# A nanobody interface on a LytTR family protein

## The starting design and its site

The starting design is a nanobody (VHH) of 121 residues, modelled with all three CDRs and part of its framework against a LytTR family DNA-binding domain-containing protein from Bacillales. All structures here are predicted, and every verdict on binding is computed from them rather than measured. Numbering runs sequentially along each chain and follows no antibody scheme.

Target sequence: MTVKTEDKTLFINPEDIDYIEGAEGKVNIHFNNESFKADYTLNELEEKLKVYGFYRCHRSYIINLQKVTEMITWSKNSYSIKIDGLENTFVPLSRNRVKEIQGYFNSHTVQFTEN

Starting nanobody: QVQLVESGGGSVQAGGSLRLSCAASGVTYFIPKMGWFRQAPGKQREFVAAITGNGRITYYADSVKGRFTITRDNAKNTMYLQMDSLKPEDTAVYYCNAIVLTESGTLNNYWGQGTQVTVSS

Computed backbone of the complex, before any changes:
């Protein structure tokens, strides 16, 4: 997959991307413990990467489902996603996506139900 | 429409082996995870094993670790469960499961019809 940035075109293997972050009008692609600004919107990247298993988990974040390891519940309305190999990164999860993500994780967990 | 078809079930003596297959069809986008669950008569359905779409991460229930191996062939959209050192406690209907990322960006759960595995002592 090729990605255009401000000053060059990069070849990126989608499997190496960990997550994508939008903040203050900028979009950053995180991979190989590095990040770079991309010349795409989150909506454009969501559409481009959907065929590779990338999921819009929050209005400002897209995660690689093949790298997610767990969902953390901080409170009734505060949730995060953990990504394999990224010990200090907590990606926000929108409340309206929680049931879908619980279903994803329940496909490899015991049959307990929460709320 | 997504369909999952299991095969490879049957009867075997304790200590024997079986290999289950699950073929997926009607998938338009991506299957980020596939797995196996099982249900014995009078018991709840329980998790057995799962594998991510790229094959990098596998999960196993403690009761099957070291005896069962899950693999995936993405060219065929088919998942396999190699079951070795089978015990009578492994007797159950085995169900294939897939999580599919749809065109609309949602995650949907699909199940197969099940295949019987019977392990005699």

In CDR1, Phe30 covers the target's loop from Val51 to Gly53, while Pro32 and Lys33 meet its helical Tyr104. CDR2 reaches the target's Gln66 and Glu15, and CDR3 lies across its Lys50, Tyr55 and Glu100. Each mutant is compared with the baseline, the best design up to that point.

## The CDR2 flank

The first mutant, Y59R, replaces a CDR2 tyrosine resting against the target's His108. It would seem that this leaves predicted affinity where it was, and the baseline stands. Arginine keeps that contact and hydrogen-bonds to the backbone of the target's Thr69, but contacts lost elsewhere may cancel the gain.

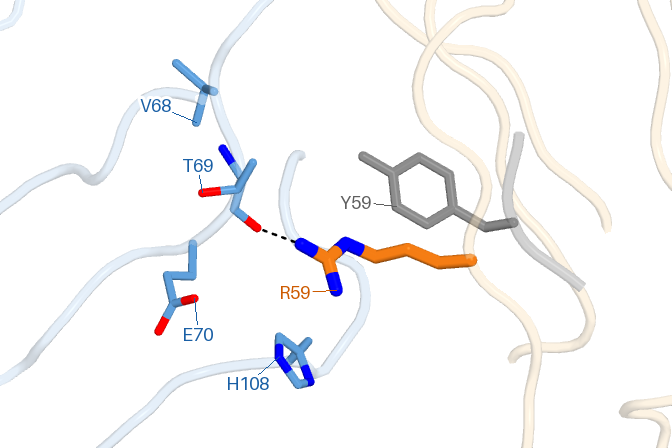
Y59R beside the target's Thr69 and His108, with the old side chain gray, the new one orange and target residues blue. Throughout, dashed lines are the polar contacts of just the one model drawn; some don't hold up in repeat predictions, and the text doesn't count them.

G53N adds a side chain to a CDR2 glycine that only grazes the target's Gln66. The model suggests that affinity is higher than before, and the change is kept. Asparagine lies against Gln66, plausibly filling space with an amide suited to this polar neighbour. The gain comes although binder Arg56 loses its salt bridge to the target's Glu15.

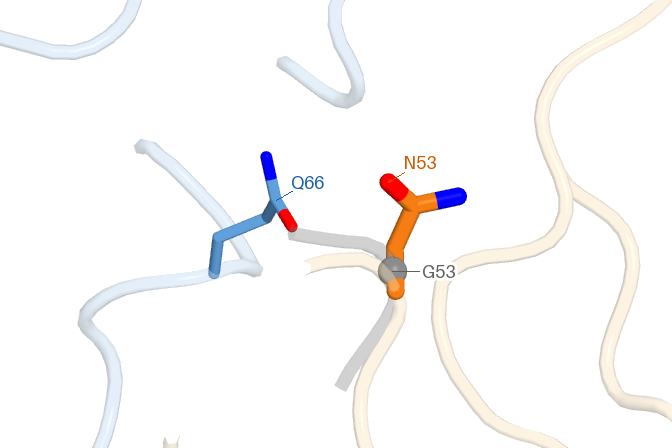
G53N with the target's Gln66.

## CDR3 between the target's helix and loop

I99V shortens a CDR3 isoleucine in contact with the target's Tyr104. The mutant is probably a better binder in the model, and becomes the baseline. Valine touches the same ring. Its smaller branched side chain may fit more easily, but the contacts do not explain the gain.

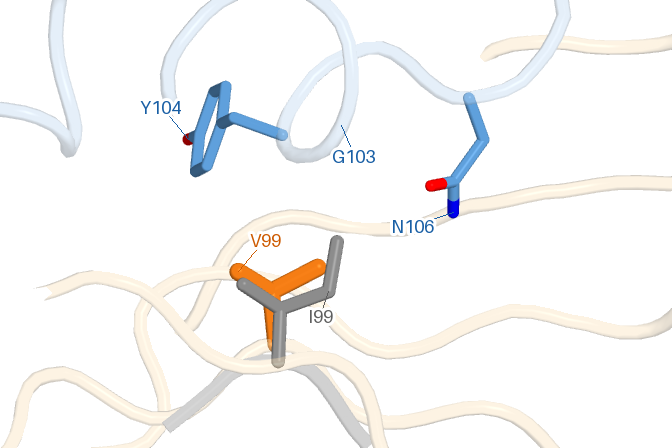
I99V near the target's Gly103, Tyr104 and Asn106.

L101R puts a charge in place of the CDR3 leucine lying against the target's Lys50 and Gly53. It would seem that predicted affinity ends up far lower. Arginine forms a salt bridge with the target's Glu46 and a hydrogen bond to its Phe54 backbone, but leaves Gly53, and binder Glu103 loses its backbone bond to Lys50. The new polar contacts apparently cannot replace leucine's fit.

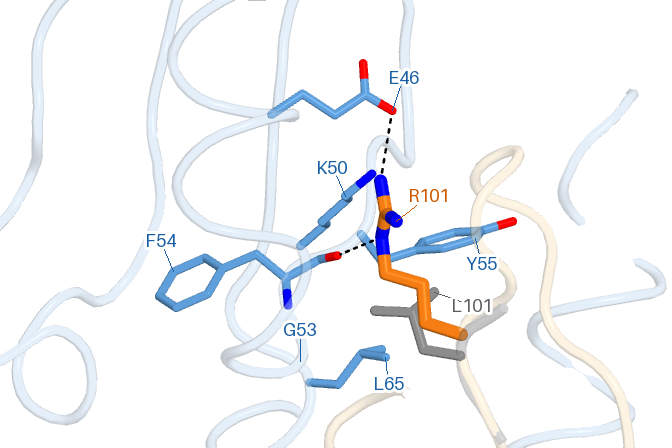
L101R among the target's Glu46, Lys50, Gly53 and Phe54.

L101P exchanges the same leucine, still against the target's Lys50 and Gly53, for proline. The model suggests much weaker binding and cannot place the nanobody reliably. Proline both shortens the side chain and constrains the backbone, either of which could unsettle CDR3.

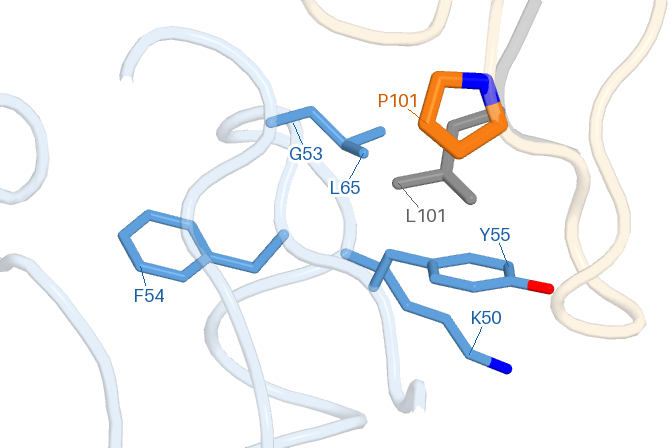
L101P with the target's Lys50, Gly53 and Tyr55.

L101I keeps the leucine's size and hydrophobicity but moves its branch nearer the backbone. This is predicted to be a worse binder, so Leu101 stays. Isoleucine retains both contacts and adds the target's Leu65, so lost contacts are not the explanation. Together, the three mutants suggest a need for leucine's particular shape.

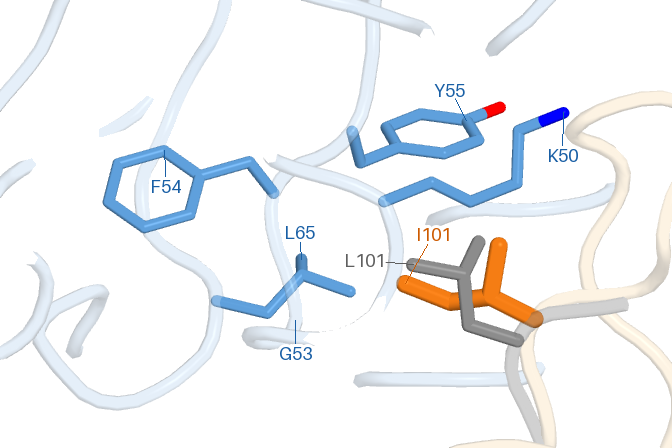
I101 in the L101I mutant, shown with the old leucine and the target's Lys50, Gly53 and Leu65.

## The outer edges of CDR2 and CDR1

I57L alters a CDR2 isoleucine that leans on the target's Lys67. It would seem that predicted affinity rises, and the change is carried forward. Leucine reaches the target's Asp84 as well, and binder Asn53 gains a backbone hydrogen bond to Gln66. Branching farther out may let the loop settle more closely.

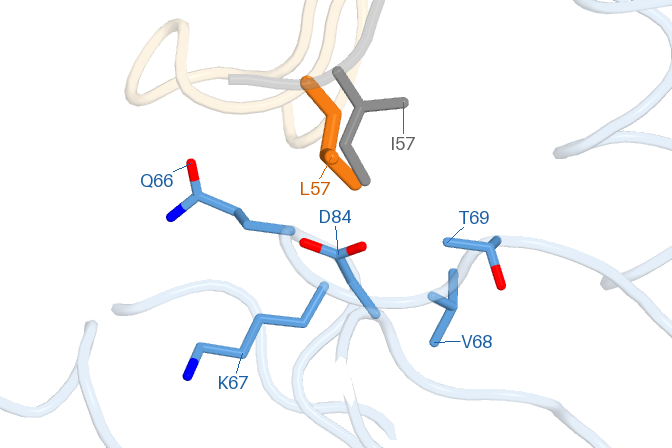
I57L beside the target's Gln66, Lys67 and Asp84.

R56K swaps one positive residue for another in CDR2, where the arginine now just brushes the target's Glu15 and Asp16. The model suggests that affinity stays where it was, and arginine remains. Lysine forms a salt bridge with Glu15, which may be worth little if water competes for both charges.

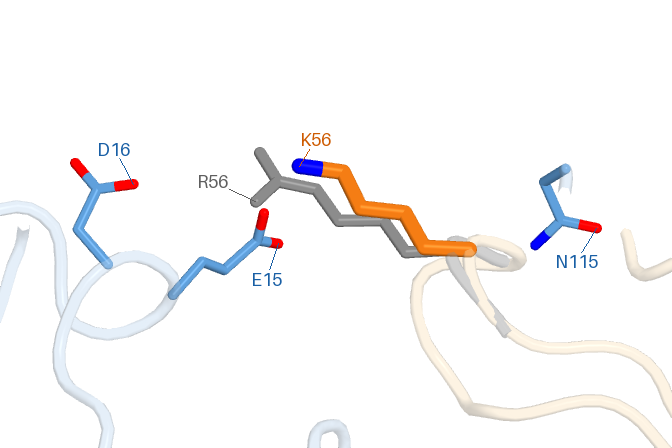
R56K facing the target's Glu15 and Asp16.

Y59F removes the hydroxyl from the tyrosine beside the target's His108. The mutant is probably a better binder by prediction, and is adopted. Phenylalanine only skims the target's Val68 and Thr69, and binder Leu107 loses touch with the target's Leu65. These contacts offer no clear reason for the improvement.

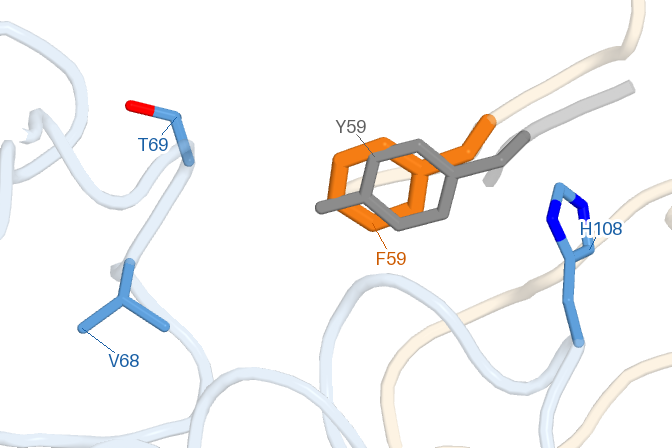
Y59F with the target's Val68, Thr69 and His108.

R56K is tried again on this baseline, in which the arginine forms salt bridges with both Glu15 and Asp16 of the target. Predicted affinity would again seem unchanged, and Arg56 is retained. This time lysine hardly reaches Glu15. Since neither gaining nor losing these bridges shifts the outcome, they probably contribute little.

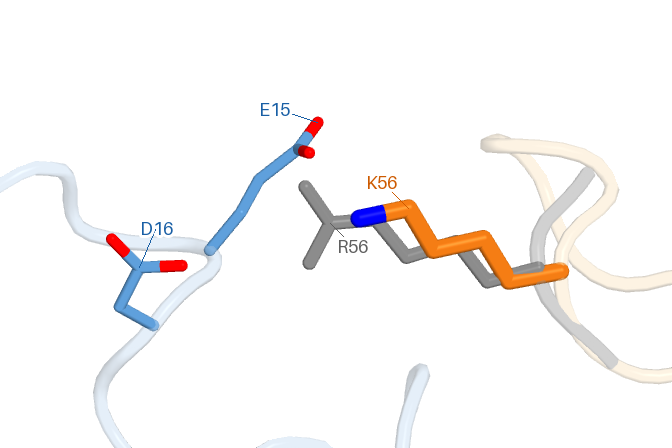
R56K on the later baseline, with the target's Glu15 and Asp16.

Y29E replaces a CDR1 tyrosine lying on the target's Lys50 and Val51. The model suggests higher affinity than before, and the mutant becomes the baseline. Glutamate makes no lasting contact with the target, so the ring appears dispensable. Long-range attraction to Lys50 is possible, but no direct interaction accounts for the gain.

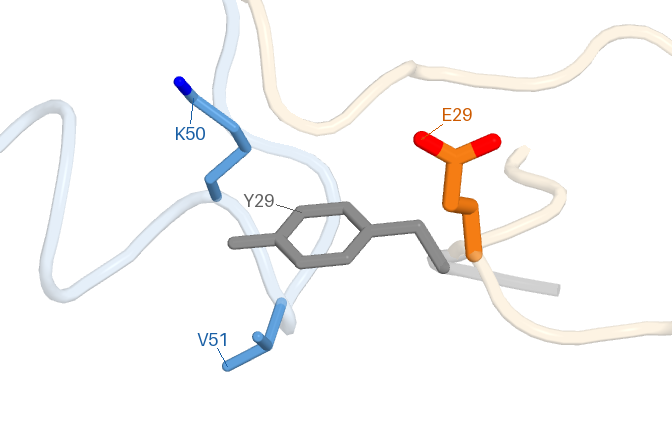
Y29E near the target's Lys50 and Val51.

## Around the target's Gln66 and Lys67

L57F enlarges the binder leucine touching the target's Lys67 and Asp84. This is predicted to be a far worse binder. The ring meets the target's Thr69 and Asp84 but leaves Lys67. Binder Thr52 loses Gln66, and Arg56 trades its two acidic partners for Asp84. The extra bulk seems to displace CDR2.

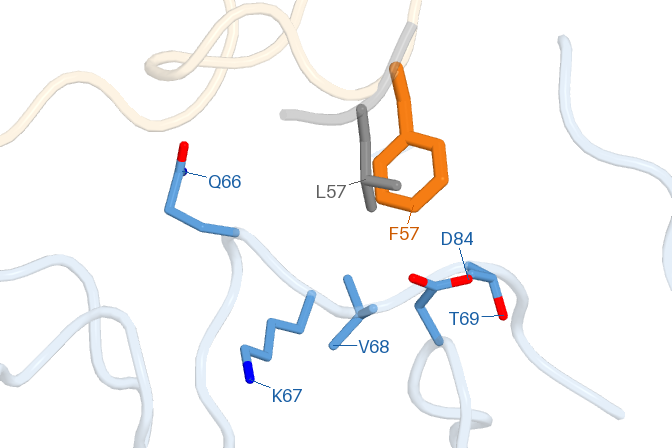
L57F among the target's Lys67, Thr69 and Asp84.

T52N changes a CDR2 threonine set against the target's Gln66. It would seem that predicted affinity falls, and threonine stays. Asparagine hydrogen-bonds to the Gln66 backbone, but binder Asn53 loses its own backbone bond to that residue. One bond is thus traded for another, perhaps at the expense of threonine's close fit.

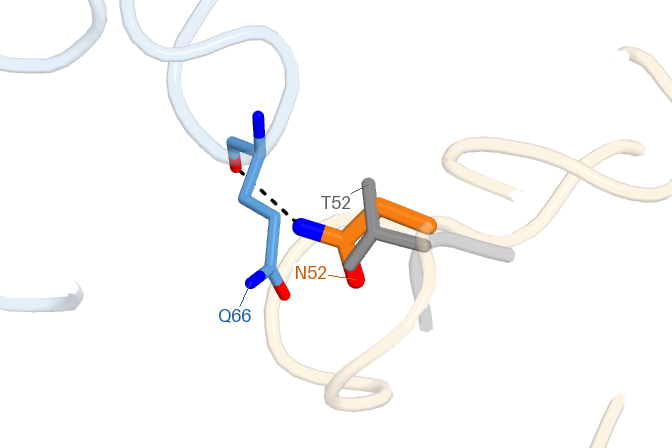
T52N with the target's Gln66.

L57P substitutes proline for the leucine against the target's Lys67 and Asp84. The model suggests that affinity is far lower than before. Proline holds no persistent contact, and binder Thr52 and Asn54 no longer rest against Gln66. Despite new hydrogen bonds elsewhere, a short, rigid residue probably distorts CDR2.

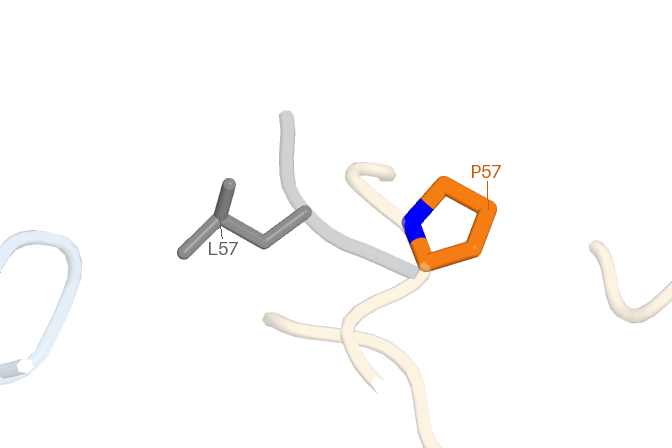
L57P, with the old binder laid onto the new pose and no target residue close enough to be drawn.

## The face around the target's Tyr104 and the CDR2 rim

L107E introduces an acid where a CDR3 leucine nestles among the target's Tyr55, Glu100 and Tyr104. The mutant is expected to bind far worse, and no dependable binding arrangement emerges. Placing a carboxylate between aromatic rings, next to another glutamate, is probably costly.

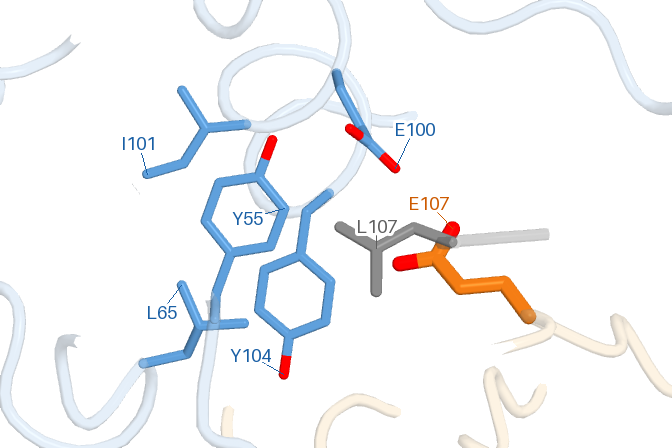
L107E with the target's Tyr55, Glu100 and Tyr104.

P32R replaces the CDR1 proline seated on the target's Leu65 and Tyr104. It would seem that predicted affinity drops sharply, and the placement again becomes uncertain. A long, charged side chain likely fits this hydrophobic spot poorly, and the loop may also miss proline's rigidity.

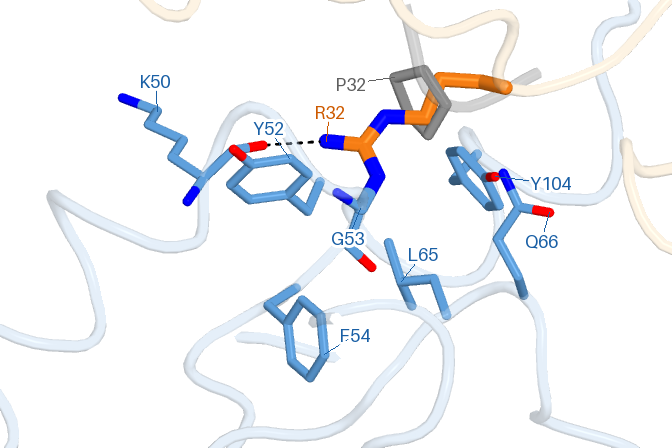
P32R with the target's Leu65, Gln66 and Tyr104.

G105S adds a hydroxyl-bearing side chain to a CDR3 glycine in only glancing contact with the target's Lys50, Tyr55, Arg97 and Glu100. The model suggests unchanged affinity, so glycine remains. Serine hydrogen-bonds to the target's Glu46 and Lys50 and, through its backbone, to Arg97. These bonds may merely replace ones made with water.

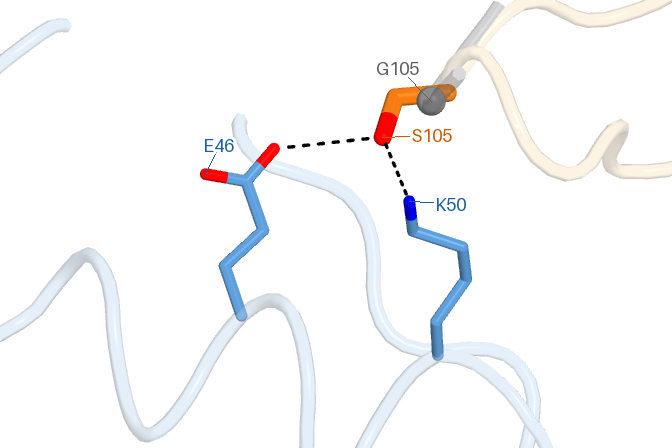
G105S beside the target's Glu46 and Lys50.

L107Y places an aromatic ring at the leucine held by the target's Tyr55, Glu100 and Tyr104. This is predicted to be a much worse binder. The nanobody shifts, and tyrosine meets the target's Gly103 instead. Binder Leu101 and Glu103 lose contacts with the target's Gly53 and Lys50, respectively. The site apparently accommodates neither this bulk nor glutamate's charge.

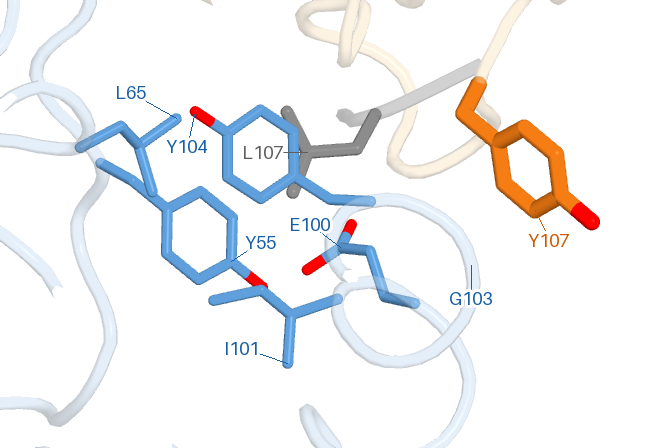
L107Y among the target's Tyr55, Glu100, Gly103 and Tyr104.

T52D makes the threonine against the target's Gln66 acidic. It would seem that predicted affinity is far lower. Aspartate finds no stable partner, and binder Asn54 loses both its packing and its backbone bond with Gln66. Given the asparagine result, threonine's shape probably matters, and charge adds a further penalty.

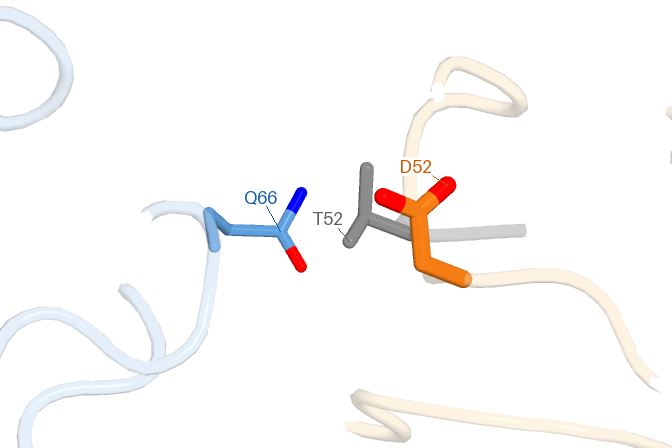
T52D with the target's Gln66.

## What the target favors

The best design carries Y29E/G53N/I57L/Y59F/I99V. It is predicted to bind far better than the start, with a confidently modelled interface in which Phe59 rests against the target's His108.

Final nanobody: QVQLVESGGGSVQAGGSLRLSCAASGVTEFIPKMGWFRQAPGKQREFVAAITNNGRLTFYADSVKGRFTITRDNAKNTMYLQMDSLKPEDTAVYYCNAVVLTESGTLNNYWGQGTQVTVSS

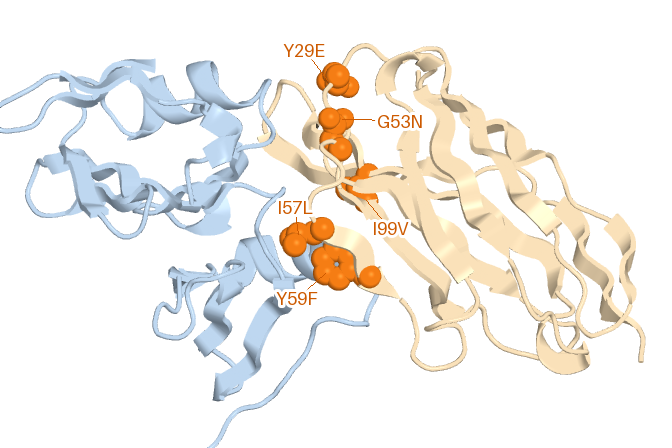
The final complex, with the target pale blue, the binder pale orange and the side chains that differ from the start as orange spheres.

The predictions favor compact hydrophobic side chains on the target's central face. The binder's Pro32 suits the target's Leu65 and Tyr104, Val99 suits Tyr104, Leu101 suits Lys50 and Gly53, and Leu107 suits Tyr55, Glu100 and Tyr104. Binder Phe30 and Lys33 also remain at the interface, although neither is tested.

In CDR2, the predictions favor small, neutral polar residues around the target's Gln66, namely Thr52 and Asn53 alongside the untested Asn54, with Leu57 against the target's Lys67 and Asp84. At the edges they prefer phenylalanine at binder position 59 and glutamate at 29, while either arginine or lysine serves at 56.

They disfavor the charges tried at binder positions 32, 52, 101 and 107, aromatic bulk at 57 and 107, and proline at 57 and 101. Even the milder swaps to isoleucine at 101 and asparagine at 52 carry a predicted cost. An added hydrogen bond or salt bridge is no guarantee of a predicted gain, and this target appears to reward close fit above all.